Substitutions in an antibody Fv against a yeast HPt domain-containing protein

The target was an HPt domain-containing protein from Candida/Metschnikowiaceae: MSQEQKEKLEKSGLVEWSVFSELVAMDEDEEEFSKGLCQTFVNQFKETAQEIDDNLKSKNLEKLSSLGHYLKGSAAALGLKSISTQCERIQNYGHRVNFDNFKPEKDVDEETDEFWITLIQDAVNKAKSGFEESKAALDEYFEDEL

The starting antibody Fv was: VH: EVQLVQSGAEVKKPGASVKVSCKASGYTFTSSVMYWVRQAPGQGLEWIGEINPRTGVKNFNEKFKSRATLTVDTSTSTAYLELSSLRSEDTAVYYCARSGPDYYWGQGTLVTVSS VL: DIQMTQSPSSLSASVGDRVTITCKASQNVFIALAWFQQKPGKAPKGLIRSGFALQSGVPSRFSGSGSGTDFTLTISSLQPEDFATYYCQQYEGDPSTFGQGTKVEIK

The predicted pose of the binder on its target:
């Protein structure tokens, strides 16, 4: 990738450059290293997001927490902070921890699983939005659809 | 400079409990997950569990889940592992460790369980 | 649980040798893999995170590679201070797990 393409991605603010640049540096030693990891994450996100949607329907908080943990780690490894931040919310809400004191628009009884599902749904919506935005920027950067 | 300083060695009888402390300095205590790992004499590393000091969220190795308690005191930047119903096979060096960006480990705490 | 299998369990090498240690995960861990060095009577020290990223202060003769299930730690030219036991750890799955260790001994 050209220096101009790198600067555009960095200035976009969609990736944490201190993290993502470590991946880019590896491209000197292994052809398409950074692109390959981003492709793997795109596939992983799509597959796991479907599993998250299924577990929201069944209200399986324990499984939702595990899936959030999984995506949080993978997103953070690529510097995709908008995604990893929302997956951290999924992880914690699945353990019934309102660490950020998020208040849902609906007034839902905090003693119910429905309260936690409501909070998780918000985090999932924002993670999906962050994913679409990040993927679009990465597609442009790599000049290819991931 | 990141440092994790653990409490001193303990000798316990079977059936007792032990509480190991891990005092952190040189970084924002709530910014990183704290792990607990043990190593029996001549053996490898065994993950016990972790606690996020910011959120209080814990995850445990199933082997320890019924006997291990993880807590933090953010006012003193200290993490604690309590292990109950001790057996001789719990004899090990217990380590605290901070996850990234760079990993740091405490010096270890030898817990000896013998009758 | 995700099983981490290191190979070899031990090896003998001379100063200056290139040493390669592998770590295989029973499930895909993406790049959530760390490498640690431990000398007798000492706590482990972090070497590598994210499969490839050197921790601050770690000599450049150490390198990590791999993703998914197969990971490698390489010491390009073994030094006297590198004789130790090396462990991998995955932190993608819950619970986190370690490999059984690889002891690097002086020949």
């Amino acid at each position: 990738m050209s220096q101009e393409q790198k600067e555009k991605l960095e200035k976009s603010g969609l990736v944490e450059w201190s993290v993502f640049s470590e991946l880019v540096a590896m491209d000197e030693d292994e052809e398409e290293f950074s692109k390959g990891l981003c492709q793997t994450f795109v596939n992983q996100f799509k597959e796991t997001a479907q599993e998250i949607d299924d577990n929201l329907k069944s209200k399986n908080l324990e499984k939702l927490s595990s899936l959030g943990h999984y995506l949080k780690g993978s997103a953070a490894a690529l510097g995709l902070k908008s995604i990893s931040t929302q997956c951290e919310r999924i992880q914690n809400y699945g353990h019934r921890v309102n660490f950020d004191n998020f208040k849902p628009e609906k007034d839902v009884d905090e003693e119910t699983d429905e309260f936690w599902i409501t909070l998780i749904q918000d985090a999932v919506n924002k993670a999906k939005s962050g994913f679409e935005e990040s993927k679009a920027a990465l597609d442009e950067y790599f000049e290819d659809e991931l | 400079e990141v440092q994790l300083v653990q409490s001193g060695a303990e000798v316990k009888k079977p059936g007792a409990s032990v509480k190991v402390s891990c005092k952190a300095s040189g970084y924002t205590f709530t910014s990183s997950v704290m792990y607990w790992v043990r190593q029996a004499p001549g053996q490898g590393l065994e993950w016990i569990g972790e606690i996020n000091p910011r959120t209080g969220v814990k995850n445990f190795n199933e082997k320890f889940k019924s006997r291990a308690t993880l807590t933090v005191d953010t006012s003193t930047s200290t993490a604690y592992l309590e292990l109950s119903s001790l057996r001789s096979e719990d004899t090990a060096v217990y380590y605290c460790a901070r996850s990234g960006p760079d990993y740091y480990w405490g010096q270890g705490t030898l817990v000896t369980v013998s009758s | 649980d995700i099983q981490m299998t290191q190979s070899p369990s031990s090896l003998s090498a001379s100063v200056g040798d290139r040493v390669t240690i592998t770590c295989k995960a029973s499930q895909n861990v993406f790049i959530a893999l760390a490498w640690f060095q431990q000398k007798p009577g000492k706590a482990p020290k972090g070497l590598i995170r994210s499969g490839f990223a050197l921790q601050s202060g770690v000599p450049s003769r150490f390198s990590g590679s791999g993703s998914g299930t197969d990971f490698t730690l390489t010491i390009s030219s073994l030094q006297p201070e590198d004789f130790a036991t090396y462990y991998c750890q995955q932190y993608e799955g819950d619970p986190s797990t370690f490999g059984q260790g690889t002891k690097v001994e002086i020949k």

The site was mostly helical. Light-chain Phe30, Ile31 and Phe52 covered a largely hydrophobic target surface that included Leu23, Met26, Phe33, Leu37, Ala77 and Leu78, while light-chain Arg49 paired with target Glu22. The heavy chain's CDR-H2 met target Glu88, Asn92, His95, Val97 and Phe99.

Nothing was measured in a lab, so all structures and binding effects here are a model's predictions. Numbering runs sequentially along each chain rather than following an antibody scheme.

1. Heavy-chain Arg54Tyr replaced a CDR-H2 arginine that formed a salt bridge with target Glu88. The binder bearing it was predicted to engage the target far less tightly than the starting design. The model could not settle on a binding arrangement. Tyrosine has no positive charge, so losing the ion pair was the likely cause.

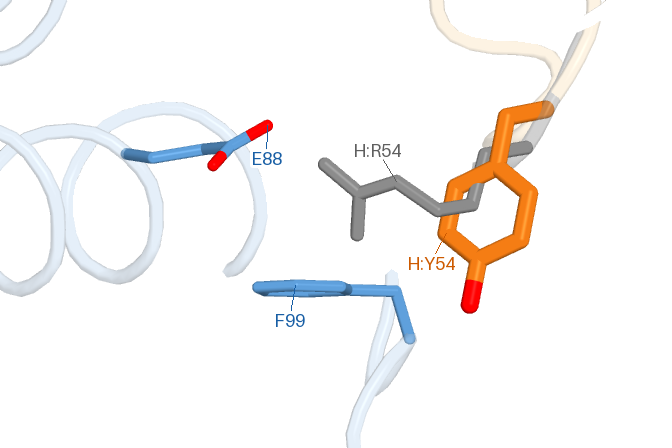
Heavy-chain Arg54Tyr beside target Glu88 and Phe99, with the old side chain gray, the new one orange and target residues blue. Throughout, dashed lines are the polar contacts of just the one model drawn; some don't hold up in repeat predictions, and the text doesn't count them.

2. Light-chain Val29Ile enlarged a CDR-L1 residue that had no consistent contact with the target. It probably made little difference to binding, and valine stayed. Isoleucine did not engage the target either, so its extra carbon presumably had nothing to add.

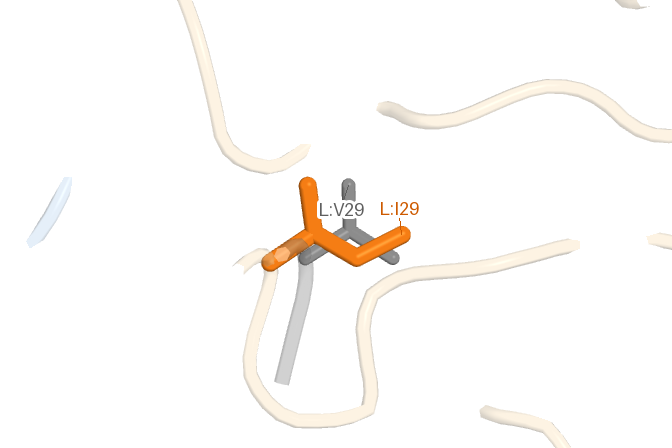
Light-chain Val29Ile, with no target residue near enough to show.

3. Light-chain Phe52Tyr added a hydroxyl to the CDR-L2 ring lying against target Glu22, Leu23, Met26 and Phe33. The variant's predicted affinity was far lower than the starting design's. No reliable complex emerged, but a plausible explanation is the cost of burying a polar group among mostly greasy side chains.

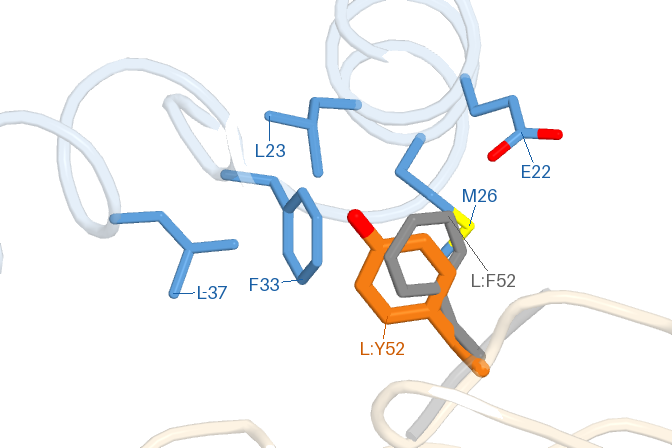
Light-chain Phe52Tyr overlaid on the earlier design's pose, among target Glu22, Leu23, Met26, Phe33 and Leu37.

4. Heavy-chain Asn52Pro changed a CDR-H2 residue that only grazed target Glu88. The expected effect on affinity was beneficial, and this became the best design so far. Proline made no lasting contact itself, but target His69 gained a backbone hydrogen bond from light-chain Glu92 and packing from light-chain Asp94. Proline restricts the backbone, so it may have steadied the loop and adjusted how the whole Fv sat.

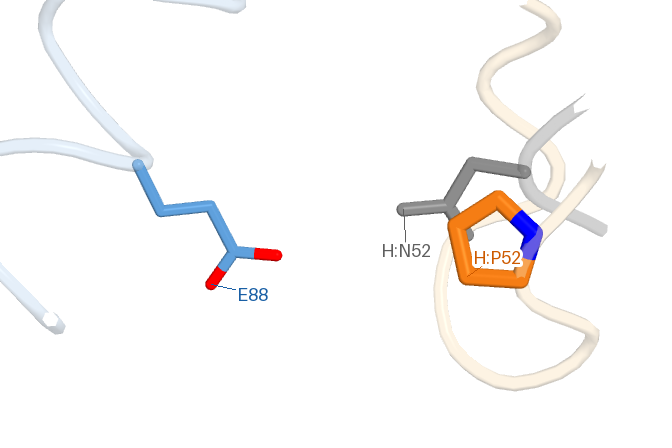
Heavy-chain Asn52Pro near target Glu88.

5. Light-chain Asp94His altered the CDR-L3 residue now resting against target His69. In simulations of the complex, the variant bound far less favorably than the best design so far. Histidine kept the packing and added a hydrogen bond to His69, so the contacts did not explain the loss.

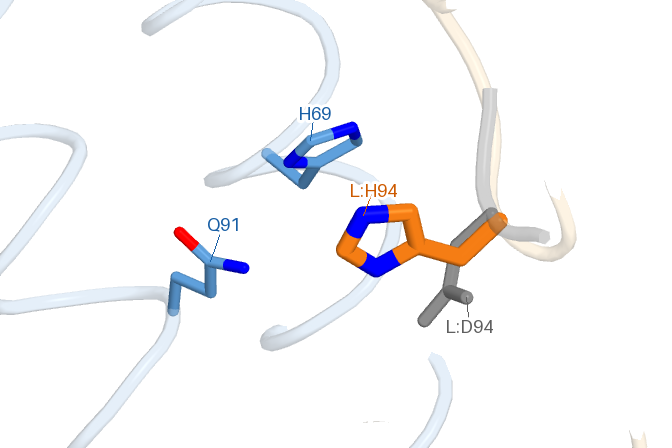
Light-chain Asp94His with target His69 and Gln91.

6. Light-chain Asp94Ser put a smaller, neutral residue in place of that same aspartate against target His69. The variant was expected to bind much less tightly than the best design so far. Serine hardly reached His69, suggesting that it was too short to maintain the packing.

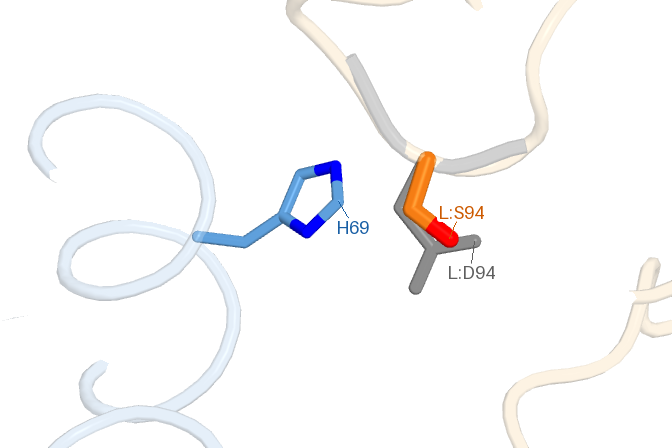
Light-chain Asp94Ser with target His69.

7. Light-chain Asp94Gln exchanged the aspartate contacting target His69 for a longer, neutral amide. The modelled binder engaged the target about as tightly as the best design so far, and aspartate stayed. Glutamine packed against His69 and hydrogen-bonded to it, while heavy-chain Asn59 gained a hydrogen bond to target His95. Negative charge thus seemed dispensable here. Histidine had made the same kinds of contact with His69, however, so those alone did not decide the outcome.

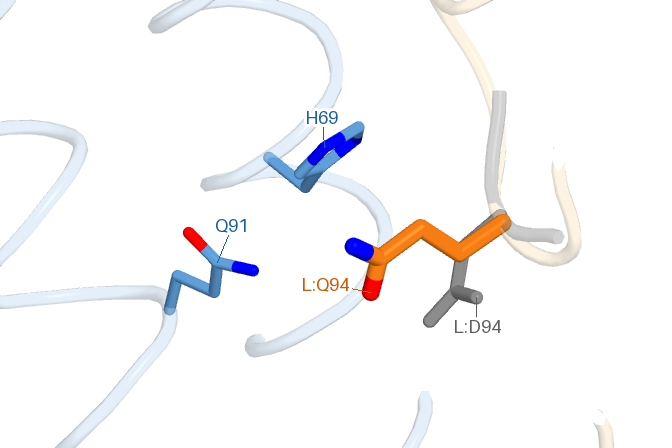
Light-chain Asp94Gln with target His69 and Gln91.

8. Light-chain Phe30Tyr added a hydroxyl to the CDR-L1 ring nestled among target Leu37, Thr40, Ser74, Ala77 and Leu78. By the prediction, it probably impaired binding severely. The Fv could not be placed on the target with confidence. This pocket may have offered neither room nor a suitable hydrogen-bond partner for the hydroxyl.

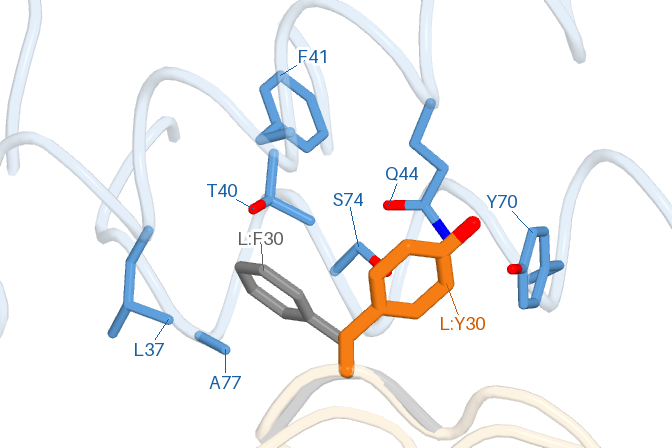
Light-chain Phe30Tyr overlaid on the earlier design's pose, with target residues including Leu37, Thr40, Phe41, Ser74 and Ala77.

9. Light-chain Phe30Leu put a smaller hydrophobe where that ring met target Leu37, Thr40, Ser74, Ala77 and Leu78. Computed affinity was far lower than that of the best design so far. Leucine kept all of those neighbors except Ala77. Elsewhere, heavy-chain Thr55 left target Phe99, light-chain Glu92 lost its backbone bond to target His69, and heavy-chain Glu62 approached the like-charged target Glu62. Light-chain Asn28 did gain a backbone hydrogen bond to target Tyr70. Underfilling the pocket may have shifted the entire interface.

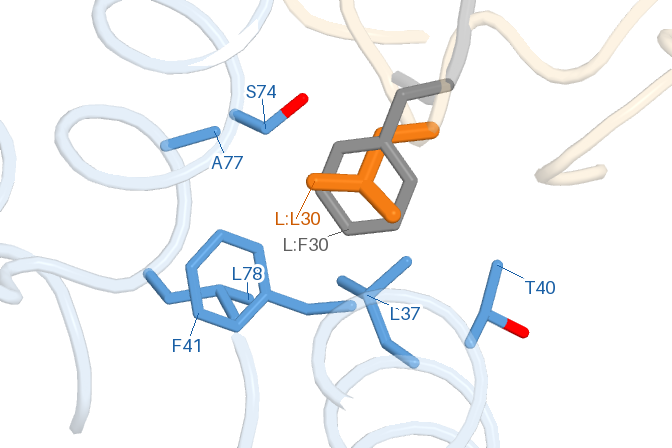
Light-chain Phe30Leu among target Leu37, Thr40, Phe41, Ser74, Ala77 and Leu78.

10. Heavy-chain Thr55Ser removed a methyl group from the CDR-H2 residue leaning on target Phe99. The expected effect on affinity was strongly detrimental. Serine lost Phe99 and only brushed target Asn92, and the backbone bond from light-chain Glu92 to target His69 disappeared. The methyl likely supplied useful nonpolar contact with the aromatic ring.

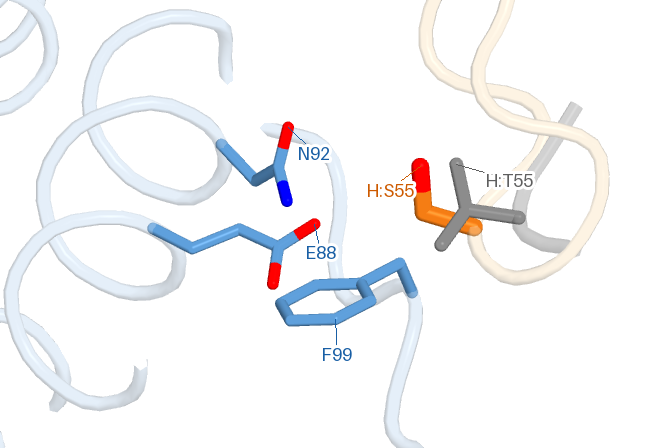
Heavy-chain Thr55Ser near target Glu88, Asn92 and Phe99.

11. Light-chain Ile31Leu moved the branch point of a CDR-L1 side chain touching target Leu37 and Ala77. In simulations, this variant bound far less favorably than the best design so far. Leucine retained both contacts, though light-chain Glu92 again lost its backbone bond to target His69. The local contacts did not account for so large a drop, although isoleucine's shape may have helped position the loop.

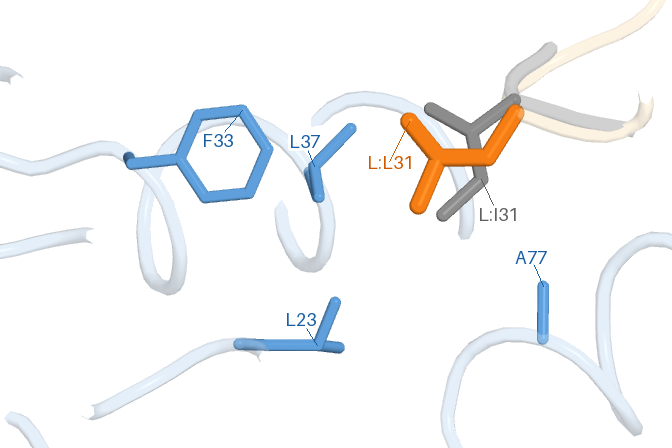
Light-chain Ile31Leu with target Leu23, Phe33, Leu37 and Ala77.

12. Light-chain Glu92Asp shortened a CDR-L3 residue that lay against target Tyr70, made the backbone bond to His69, and hydrogen-bonded to both the side chain and backbone of Ser74. The variant was expected to bind much less tightly than the best design so far. Aspartate kept Tyr70 and one Ser74 bond but lost the bonds to His69 and the Ser74 backbone. With charge unchanged, shorter reach was the likely problem.

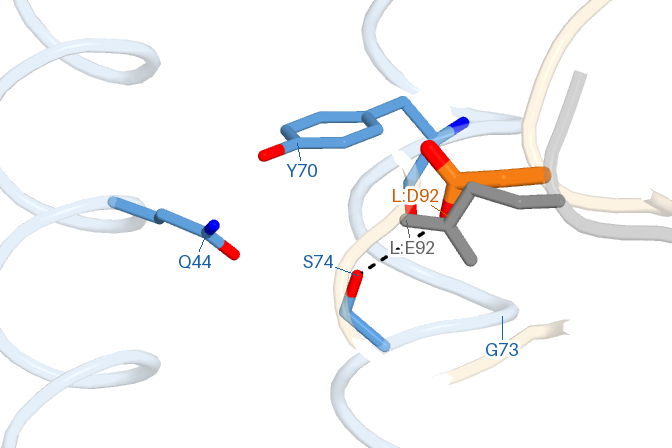
Light-chain Glu92Asp with target Gln44, Tyr70, Gly73 and Ser74.

13. Light-chain Ala32Leu enlarged a CDR-L1 residue that made no persistent target contact. The binder bearing it was predicted to engage the target more tightly than the best design so far, and it was carried forward alongside heavy-chain Asn52Pro. Leucine reached target Gly73 and Ala77. Such small residues leave a hollow on a helix face, which the larger side chain probably filled.

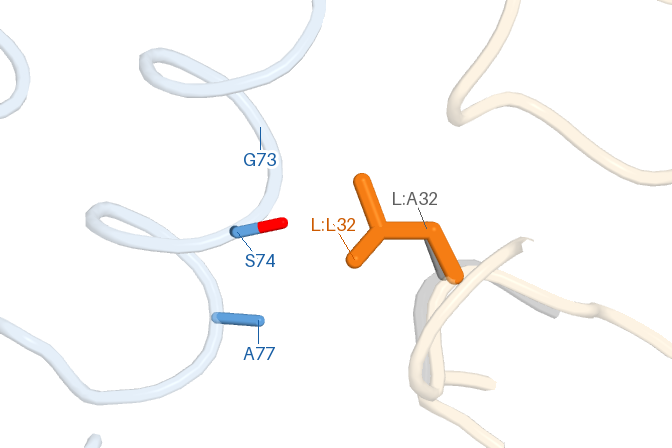
Light-chain Ala32Leu with target Gly73, Ser74 and Ala77.

14. Light-chain Glu92Arg reversed the charge of the residue contacting target Tyr70 and hydrogen-bonding to His69 and Ser74. According to the model, it probably improved binding, and it joined the best design so far. Arginine kept only the Tyr70 packing, while light-chain Leu32 traded target Ala77 for Ser74. The hydrogen bonds were apparently dispensable in this background. Taken with the aspartate result, this suggested that a long side chain against Tyr70 mattered. Positive charge may also have suited this acidic target, though no new salt bridge appeared.

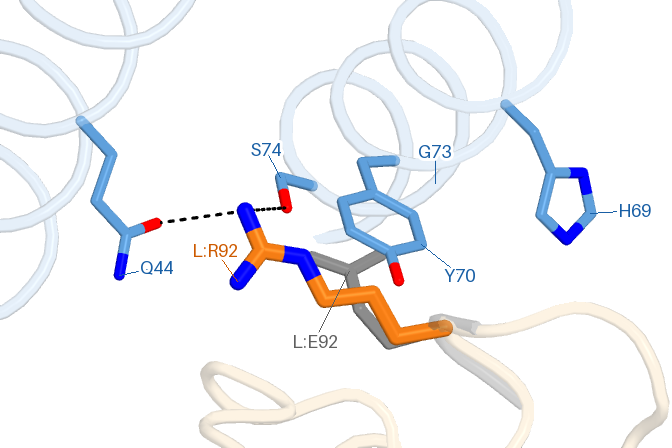
Light-chain Glu92Arg with target Gln44, His69, Tyr70, Gly73 and Ser74.

15. Light-chain Tyr91Ser removed a CDR-L3 ring that only skimmed target His69. Predicted affinity was about the same as that of the best design so far, and tyrosine stayed. Serine's contact with His69 was similarly marginal, suggesting that the ring contributed little to the interface.

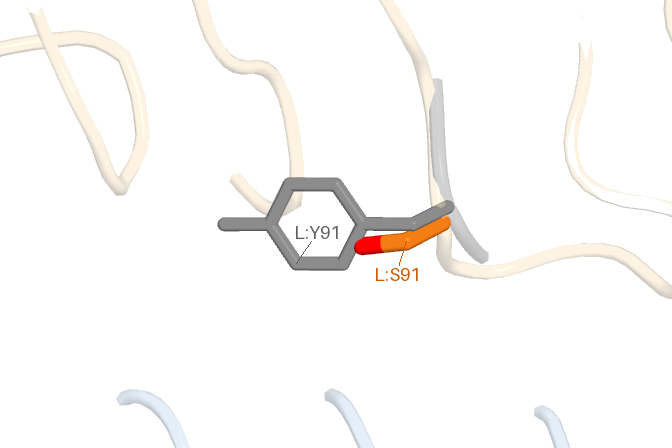
Light-chain Tyr91Ser, with no target residue near enough to show.

16. Heavy-chain Pro101Gly replaced a CDR-H3 proline that had no regular contact with the target. No appreciable effect on affinity was expected, and proline stayed. Glycine also remained clear of the target, so the added flexibility seemed to matter little there.

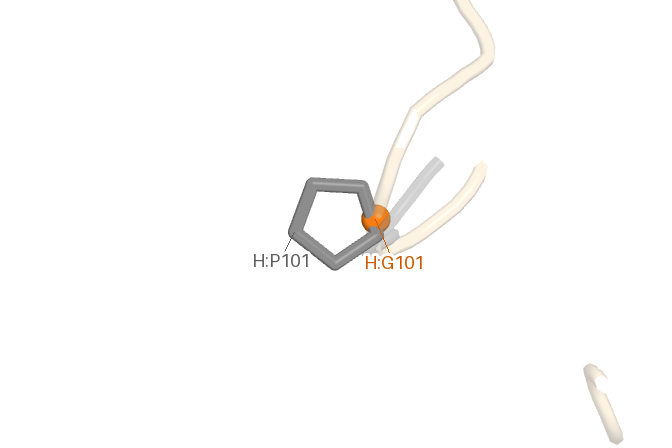
Heavy-chain Pro101Gly, with no target residue near enough to show.

The best design overall came from design 14 and combined heavy-chain Asn52Pro with light-chain Ala32Leu and Glu92Arg. It was predicted to bind far better than the starting Fv, with a confidently modelled interface.

Its sequence was: VH: EVQLVQSGAEVKKPGASVKVSCKASGYTFTSSVMYWVRQAPGQGLEWIGEIPPRTGVKNFNEKFKSRATLTVDTSTSTAYLELSSLRSEDTAVYYCARSGPDYYWGQGTLVTVSS VL: DIQMTQSPSSLSASVGDRVTITCKASQNVFILLAWFQQKPGKAPKGLIRSGFALQSGVPSRFSGSGSGTDFTLTISSLQPEDFATYYCQQYRGDPSTFGQGTKVEIK

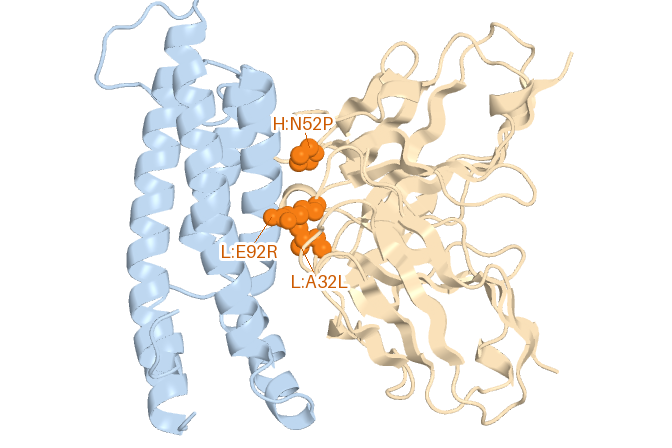
The final complex, with the target pale blue, the binder pale orange and the side chains that differ from the start as orange spheres.

For this target, the predictions favored closely fitted hydrophobic side chains on the light chain: Phe30 against target Thr40, Ser74 and Leu78, Ile31 against target Leu37 and Ala77, Leu32 over target Gly73, and Phe52 against target Leu23, Met26 and Phe33. Light-chain position 92 did best with a long side chain, particularly arginine, along target Tyr70, and light-chain position 94 accepted aspartate or glutamine. Light-chain Arg49 kept its salt bridge to target Glu22 but was never varied. On the heavy chain, the predictions favored proline at 52, arginine at 54 to pair with target Glu88, and threonine at 55 against target Phe99.

They disfavored adding a hydroxyl to light-chain Phe30 or Phe52, replacing heavy-chain Arg54 with tyrosine, and shrinking heavy-chain Thr55 or light-chain positions 30, 92 and 94. Histidine at light-chain 94 and even the conservative leucine at light-chain 31 also carried large predicted costs.